# Recognising a strand edge on a bacterial archease

An exposed β-strand edge poses a double problem: a partner must satisfy its backbone hydrogen bonds while fitting side chains to the surfaces on either side. The target here, a bacterial Archease domain-containing protein, presented such an edge beside helices bearing aromatic and aliphatic groups.

Target sequence: MEKMRRQNLKSQDWFKSFDHTADLGACLNADSLEGLVRQGALALLFFTINPATVEANQEKSFEIEFDSPEQLLVRTLSKLVFLFDCEGFLTRNMELEISGNKALVKIFGEIYDKNKHQTKHLIKAITWGGLEVKIENGKYLATVIFDD

Starting minibinder, 67 residues: SEEEIEIETDGGLIRIEYKVEEEDDGYTVSFRITFDDDNGEDTFELFFHGVENPEEVEEIVDFFLNN

In silico complex, binder last:
Amino acid sequence: MEKMRRQNLKSQDWFKSFDHTADLGACLNADSLEGLVRQGALALLFFTINPATVEANQEKSFEIEFDSPEQLLVRTLSKLVFLFDCEGFLTRNMELEISGNKALVKIFGEIYDKNKHQTKHLIKAITWGGLEVKIENGKYLATVIFDD
Amino acid sequence: SEEEIEIETDGGLIRIEYKVEEEDDGYTVSFRITFDDDNGEDTFELFFHGVENPEEVEEIVDFFLNN
């Protein structure tokens, strides 16, 4: 098993200048729960890299079990952070199919390539505390805080 | 105070508008991101809260808009 994650996937020197001075987050506003999660994934990508450099030429899928909209949002985004950390997968786009308490998630993107991609921030996790998904006038709203 | 750029991608157009606000505990840099593709438009906001100095504000804005 290769040590890919330790050797090639992150630039610690560039990222350090922001870790000491700022909290990072996103304000999401979508017409559906699926759309809310997709916006979260796009927000995560924007903090990680310039999205214009990421092609959607590879597909992965996974299933997320959840008991609440908050769980779906955090579990899905946390999975994306894990896939980038462990495999270098940059998620450019996403489709969700929700059935009951399960979501089938399809993601589209490519593997990080240091000769093509320049990372901005290294997001380590999604903050759980205080997260609330609200539904107002048919809109799904959430503020997500990222740990870096 | 507010600037806008548009970026064309294989999947559609990305519009980025930003705002910088000075607050008691530093600066807040906010970006309003709009993805506009064949199936519709998505808009959401990103923020950096508590940025301590103007040099970091400039680095954040420059990196987001020029990369």
């Amino acid at each position: 098993m290769e040590k890919m994650r330790r050797q090639n996937l992150k630039s610690q020197d560039w990222f350090k200048s922001f870790d000491h001075t700022a909290d990072l987050g996103a304000c999401l506003n979508a017409d559906s729960l699926e759309g809310l999660v997709r916006q979260g994934a796009l927000a995560l990508l924007f903090f990680t890299i310039n999205p214009a450099t990421v092609e959607a030429n590879q597909e992965k899928s996974f299933e997320i079990e959840f008991d609440s909209p908050e769980q779906l949002l955090v579990r899905t985004l946390s999975k994306l952070v894990f896939l980038f950390d462990c495999e270098g997968f940059l998620t450019r786009n996403m489709e969700l199919e929700i059935s009951g308490n399960k979501a089938l998630v399809k993601i589209f993107g490519e593997i990080y390539d240091k000769n093509k991609h320049q990372t901005k921030h290294l997001i380590k996790a999604i903050t759980w505390g205080g997260l609330e998904v609200k539904i107002e006038n048919g809109k799904y709203l959430a503020t997500v805080i990222f740990d870096d | 105070s507010e600037e806008e750029i548009e970026i064309e991608t294989d999947g559609g157009l990305i519009r980025i508008e930003y705002k910088v606000e000075e607050e008691d505990d530093g600066y807040t840099v906010s970006f309003r991101i709009t993805f506009d593709d064949d199936n519709g438009e998505d808009t959401f906001e990103l923020f950096f809260h508590g940025v301590e100095n103007p040099e970091e504000v400039e680095e954040i804005v420059d990196f987001f808009l020029n990369n």

The binder's fourth strand paired with target Thr21, Asp23, Gly25 and Cys27, while its helix lay against target Trp14, Phe18 and Lys120. Each design was made from the baseline, the best sequence up to that point, and compared with it. All structures and outcomes came from computational prediction and assessment of the interface, not from measurement.

## 1. Phe47→His

The binder mutation Phe47→His was predicted to diminish binding. On the fourth strand, phenylalanine had covered target Gly25, Ala26, Cys27, Thr143 and Ile145. Histidine kept the backbone hydrogen bond to Gly25 but packed only against Cys27, and the binder shifted. The smaller, more polar ring probably suited this largely nonpolar patch less well.

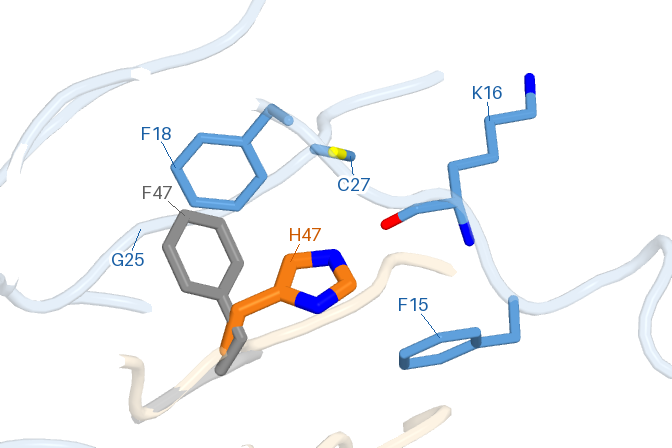
Phe47→His near target Gly25 and Cys27, with the old binder laid onto the new pose, the old side chain gray, the new one orange and target residues blue. Dashes in these pictures mark polar contacts in a single prediction; some don't hold up in repeat predictions, and the text doesn't count them.

## 2. Phe63→His

With Phe63→His in the binder helix, predicted binding was about the same, and the baseline stood. Histidine retained the contact with target Trp14, but both it and neighbouring binder Phe64 lost touch with target Lys120. Phenylalanine therefore seemed dispensable at position 63.

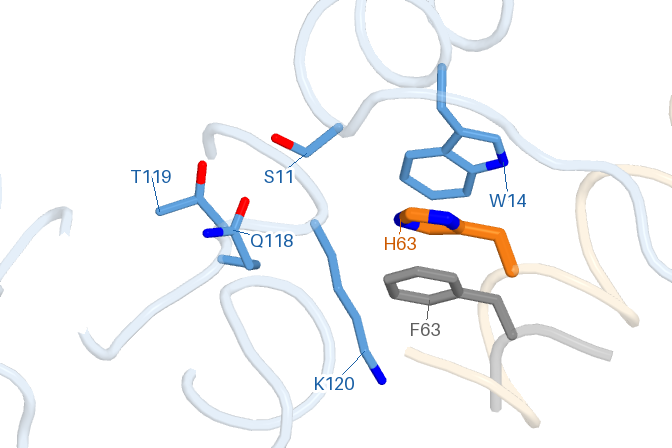
Phe63→His beside target Trp14 and Lys120.

## 3. Ile14→Val + Glu45→Asp + Phe48→Trp

The binder carrying Ile14→Val + Glu45→Asp + Phe48→Trp was predicted to bind about as tightly as the baseline and was set aside. Valine still met target Phe46 but no longer Pro51, and aspartate preserved the backbone pairing with target Cys27. Tryptophan occupied the same site among target Leu24, Phe47 and His121, adding a hydrogen bond to the histidine. Gains and losses may have cancelled, or each may have mattered little.

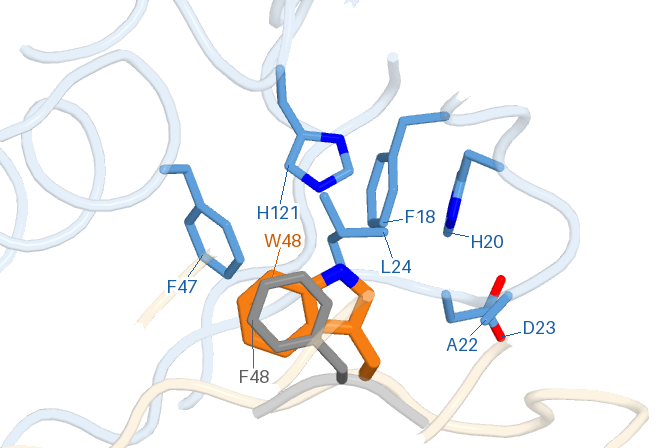
Phe48→Trp among target Leu24, Phe47 and His121.

## 4. Ile7→Leu

Ile7→Leu, on the binder's first strand, left predicted binding essentially unchanged and was not kept. Isoleucine had only grazed target Ala52, and leucine made no lasting contact. At the rim of the interface, the branching of this side chain apparently counted for little.

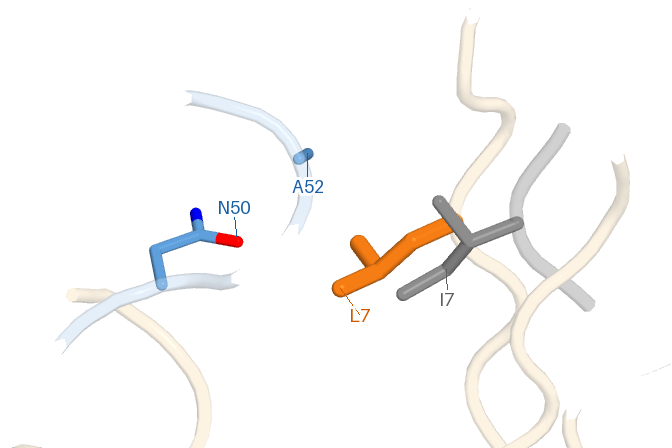
Ile7→Leu near target Asn50 and Ala52.

## 5. Phe63→Glu

Phe63→Glu in the binder helix was predicted to boost binding, and this design became the baseline. Glutamate gave up the ring's contact with target Trp14, stayed against Lys120 and formed a hydrogen bond to His121. Binder Phe64 also gained contact with that histidine.

A carboxylate is a good hydrogen-bond acceptor and complements the charge of a nearby lysine. That may explain why glutamate helped where histidine, polar but usually uncharged, had made no difference.

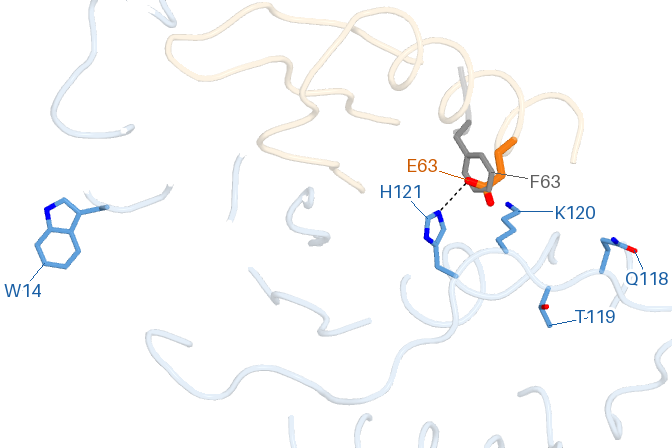
Phe63→Glu with target Trp14, Lys120 and His121.

## 6. Ile33→Val + Phe44→Leu + Pro54→His

With Ile33→Val + Phe44→Leu + Pro54→His, the binder was predicted to bind more weakly. Its fourth-strand Phe44 had nestled among target Leu28, Gln39, Leu42 and Ala43, whereas leucine reached only Gln39 and Ala43. Binder position 33 still touched target Phe46, and position 54 had no stable contact in either form. An underfilled hydrophobic pocket was a plausible cause, although the mutations were not tested separately.

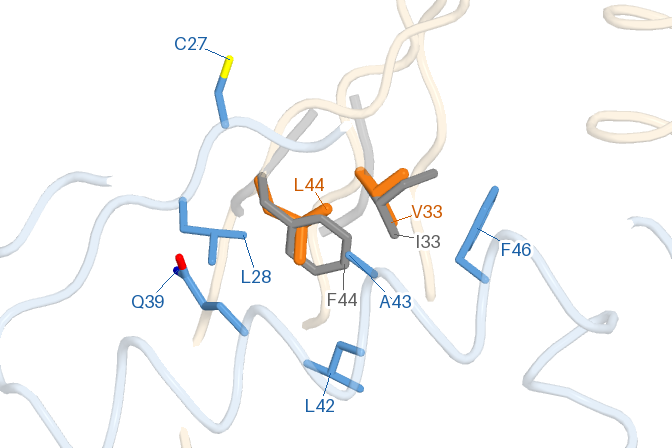
Phe44→Leu and Ile33→Val with target Leu28, Gln39, Leu42, Ala43 and Phe46.

## 7. Glu22→Met + His49→Phe + Glu63→Thr

Together, the binder mutations Glu22→Met + His49→Phe + Glu63→Thr were predicted to diminish binding. Position 22 remained out of steady contact. The new phenylalanine kept the backbone bond to target Asp23 and reached Arg6, Lys10 and Phe15, while threonine stayed against target Lys120 but lost the hydrogen bond to His121. The pose also moved. Added packing did not ensure a better interface, though no single mutation could be blamed.

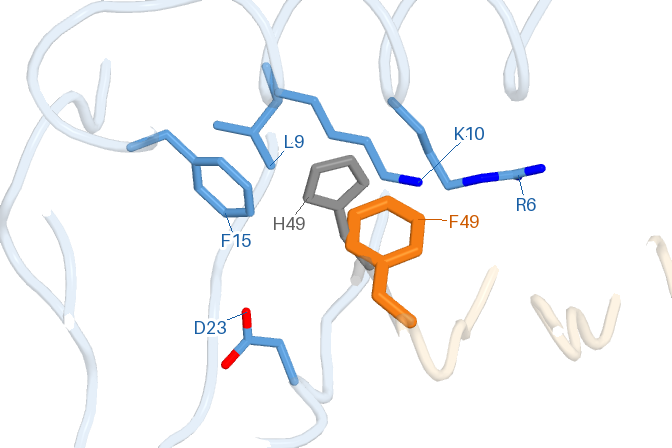
His49→Phe near target Arg6, Lys10, Phe15 and Asp23.

## 8. Thr43→Ser + Phe48→Tyr + His49→Lys

The design with Thr43→Ser + Phe48→Tyr + His49→Lys, all on the binder's fourth strand, was predicted to bind more tightly and became the baseline, retaining Glu63. Serine made a backbone hydrogen bond to target Gln39, which threonine had only brushed. Tyrosine preserved the packing against target Leu24, Phe47 and His121 and added a hydrogen bond to His121. Lysine maintained the backbone pairing with target Asp23.

The binder settled into a shifted pose, its Glu59 hydrogen-bonding to target Trp14 and its Thr9 to target Arg92, while its Glu63 left target Lys120. Tyrosine's ring and hydroxyl seemed well matched to a nonpolar site bordered by histidine. Yet tryptophan had also bonded to His121 in design 3 without a net gain, so the credit belonged to the combination.

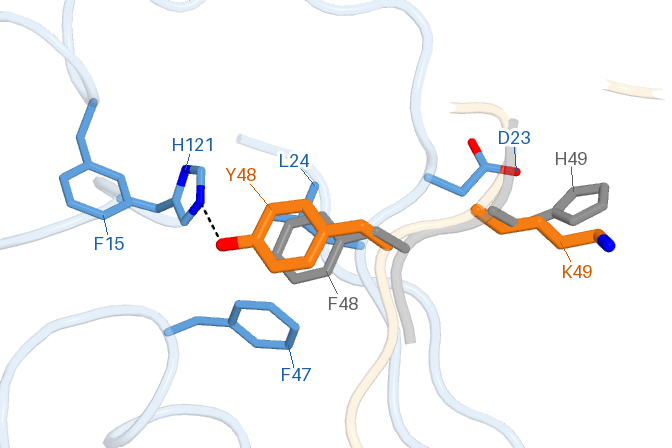
Phe48→Tyr and His49→Lys with target Asp23, Leu24, Phe47 and His121, the old binder laid onto the new pose.

## 9. Thr9→Leu

Thr9→Leu, in a binder loop, had no appreciable effect on predicted binding and was not adopted. Threonine had touched target Ala52 and hydrogen-bonded to Arg92. Leucine instead lay against Pro51, Ala52 and Arg92, apparently an even exchange of a polar bond for nonpolar contact.

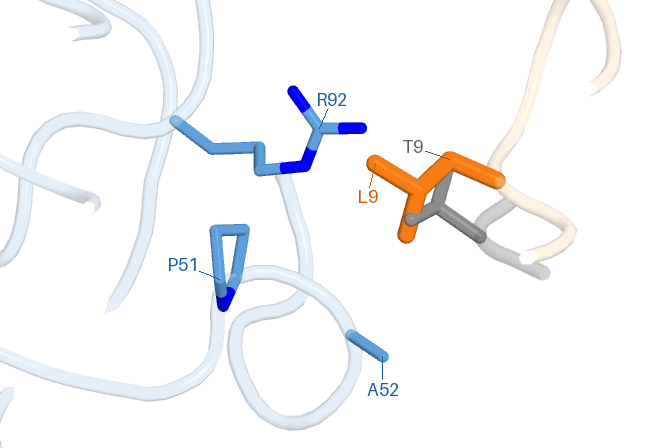
Thr9→Leu beside target Pro51, Ala52 and Arg92.

## 10. Phe47→Met

After Phe47→Met, the binder was predicted to bind more weakly. Methionine held the backbone bond to target Gly25 and packed against Gly25 and Cys27, but lost Ala26, Thr143 and Ile145. Hydrogen bonds to target Arg92 and Trp14 disappeared elsewhere. Alongside the histidine result, this suggested that the patch needed a broad, flat shape as well as hydrophobicity.

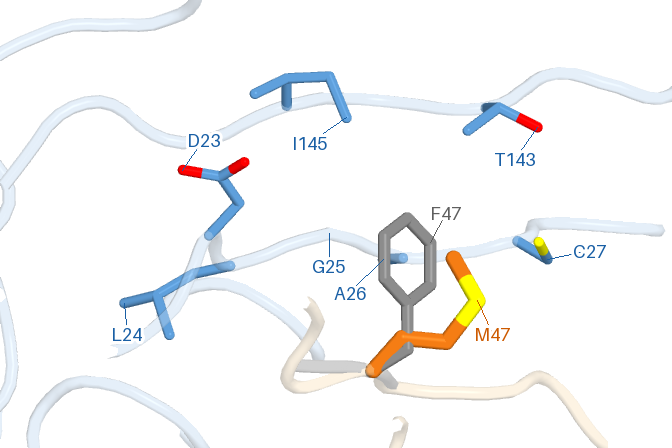
Phe47→Met over target Gly25, Ala26, Cys27, Thr143 and Ile145.

## 11. Phe35→Leu

Predicted binding held steady with Phe35→Leu on the binder's third strand, and the baseline was retained. Phenylalanine had rested on target Leu42, which leucine scarcely reached, and binder Thr9 lost its contacts with target Ala52 and Arg92. These peripheral interactions seemed to contribute little.

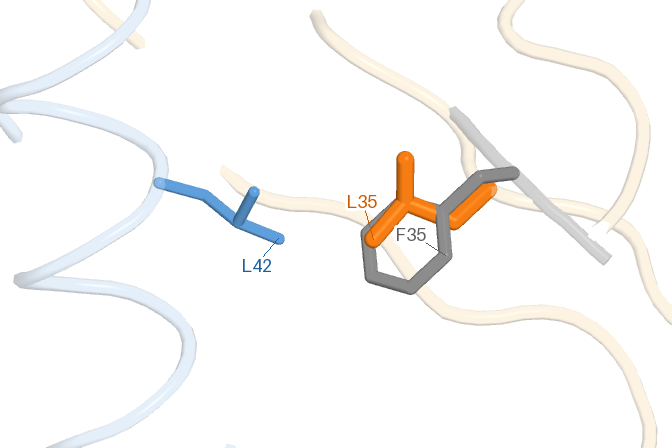
Phe35→Leu next to target Leu42.

## 12. Asp42→Glu + Phe47→Glu + Gly50→Ile

Asp42→Glu + Phe47→Glu + Gly50→Ile, along the binder's fourth strand, was predicted to diminish binding greatly. Position 42 exchanged a hydrogen bond to target Gln39 for a salt bridge to Arg38 and packing against Arg38, Gln39 and Leu42. Binder Glu47, however, retained none of phenylalanine's contacts, not even the backbone bond. Isoleucine lost glycine's faint contact with target Thr21 and Ala22, and the pose changed.

Burying a carboxylate against nonpolar surface carries a high desolvation cost, making position 47 the leading suspect. Replacing flexible glycine with a β-branched residue might also have strained the strand.

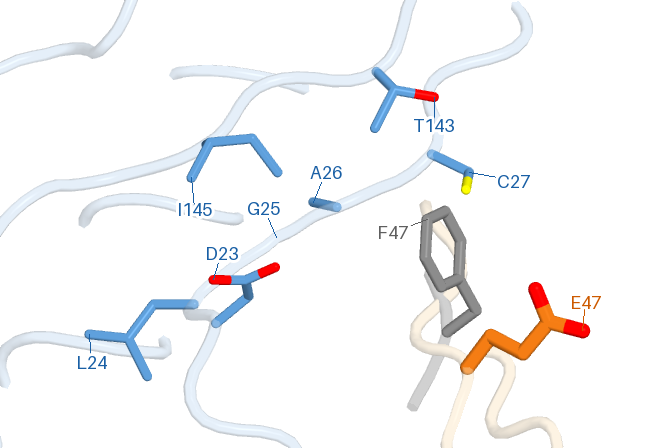
Phe47→Glu with target Gly25, Ala26, Cys27, Thr143 and Ile145.

## 13. Gly11→Asp

The binder loop mutation Gly11→Asp was predicted to leave binding much as it was, and was not carried forward. Aspartate formed a salt bridge with target Arg92, which glycine had merely skimmed. Ion pairs near solvent often do little more than repay the cost of displacing water, which may have been the case here.

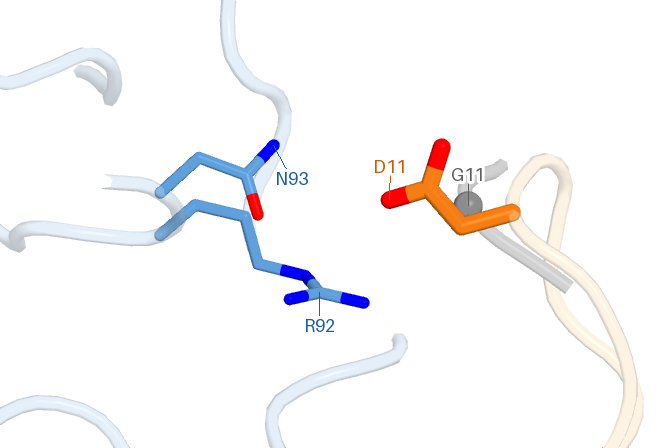
Gly11→Asp near target Arg92 and Asn93.

## 14. Phe47→Glu + Gly50→Ile + Glu59→Arg

A binder bearing Phe47→Glu + Gly50→Ile + Glu59→Arg was predicted to bind far more weakly. Its Glu47 kept the backbone bond to target Gly25 but none of the ring's packing, and Ile50 again found no stable partner. Arginine lost glutamate's hydrogen bond and packing with target Trp14, and in the shifted pose binder Ile60 and Glu63 also left that ring. The mutations at 47 and 50, shared with design 12, were a likely common cause, but their separate effects remained unresolved.

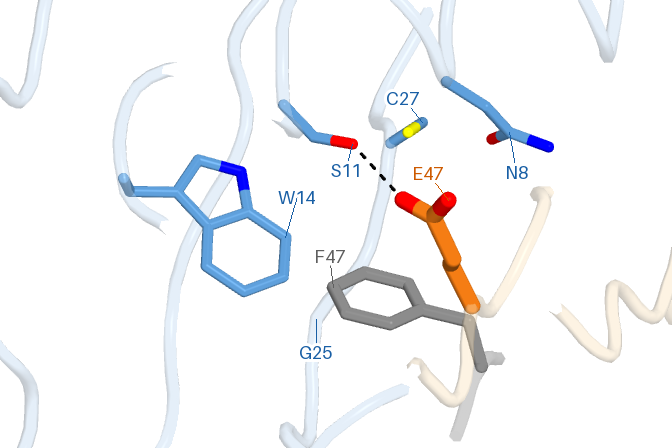
Phe47→Glu with target Trp14, Gly25 and Cys27, the old binder laid onto the new pose.

## 15. Phe44→Val + Glu59→Met + Glu63→Ser

The binder combination Phe44→Val + Glu59→Met + Glu63→Ser was predicted to diminish binding. Valine touched only target Gln39, abandoning Leu28, Leu42 and Ala43. Methionine lay against target Trp14 without glutamate's hydrogen bond. Binder Glu63 had packed against target Ser11, Trp14 and Phe15, of which serine kept only Phe15, while adding a backbone bond to Lys120. As in design 6, shrinking binder residue 44 probably cost useful burial, though the helix mutations could have contributed.

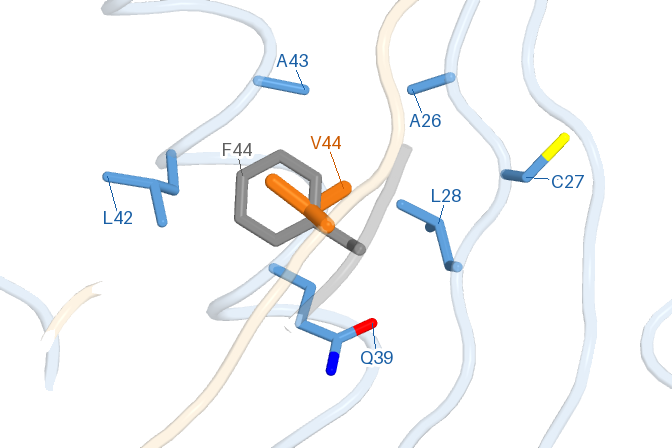
Phe44→Val among target Leu28, Gln39, Leu42 and Ala43.

## 16. Glu56→Met

Glu56→Met in the binder helix made little difference to predicted binding and was not retained. Glutamate had made no persistent contact, whereas methionine reached target Trp14 and Phe18. Binder Glu59 meanwhile lost its hydrogen bond to Trp14, perhaps offsetting this packing and new polar contacts with target Arg38 and Asn50.

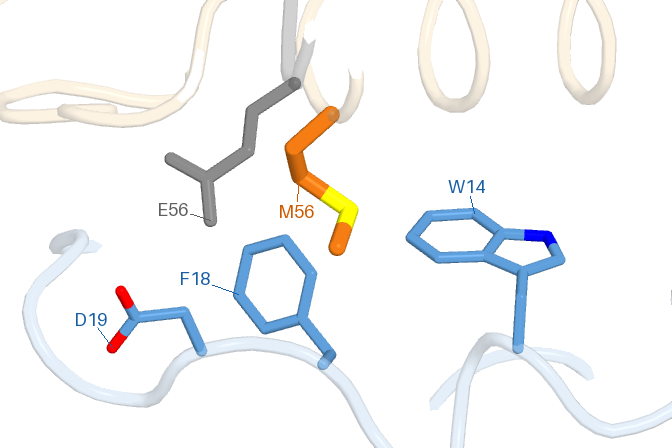
Glu56→Met beside target Trp14 and Phe18.

## What the target asked of a binder

The best binder overall was design 8, carrying Thr43→Ser + Phe48→Tyr + His49→Lys + Phe63→Glu. Its interface was modelled with confidence, and it was predicted to bind far more tightly than the starting sequence.

Final sequence: SEEEIEIETDGGLIRIEYKVEEEDDGYTVSFRITFDDDNGEDSFELFYKGVENPEEVEEIVDEFLNN

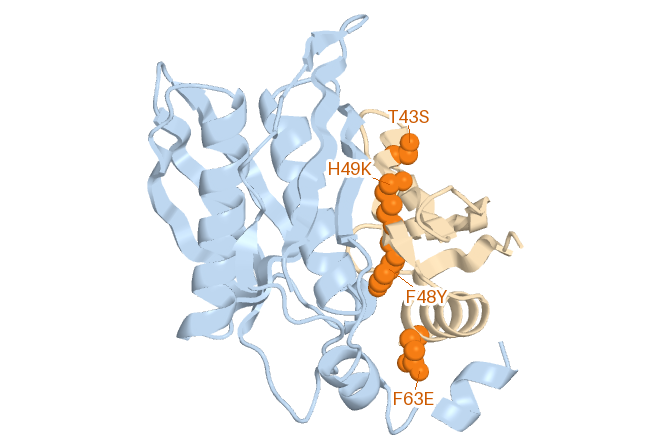
The whole final complex, with the target pale blue, the binder pale orange and side chains that differ from the start as orange spheres.

The predictions favored a binder strand paired through the backbone of positions 45, 47 and 49 with target Cys27, Gly25 and Asp23, with large nonpolar groups on both faces. The clearest preference was for phenylalanine at binder position 47, spanning the target sheet to Thr143 and Ile145. On the other face, binder Phe44 filled the pocket by target Leu28 and Leu42, binder Leu46 met the target helix, and an aromatic residue at 48, tyrosine in the best design, lay beside target His121. Evidence for 44 and 48 came only from combined mutations, and 46 was never varied.

In the binder helix, the predictions preferred glutamate to phenylalanine at 63, although its partners changed with the pose. They disfavored histidine or methionine at binder position 47, combinations that shrank residue 44, and above all those joining Glu47 with Ile50. Extra packing or a salt bridge at the rim, from binder positions 9, 11 or 56, brought no clear predicted gain.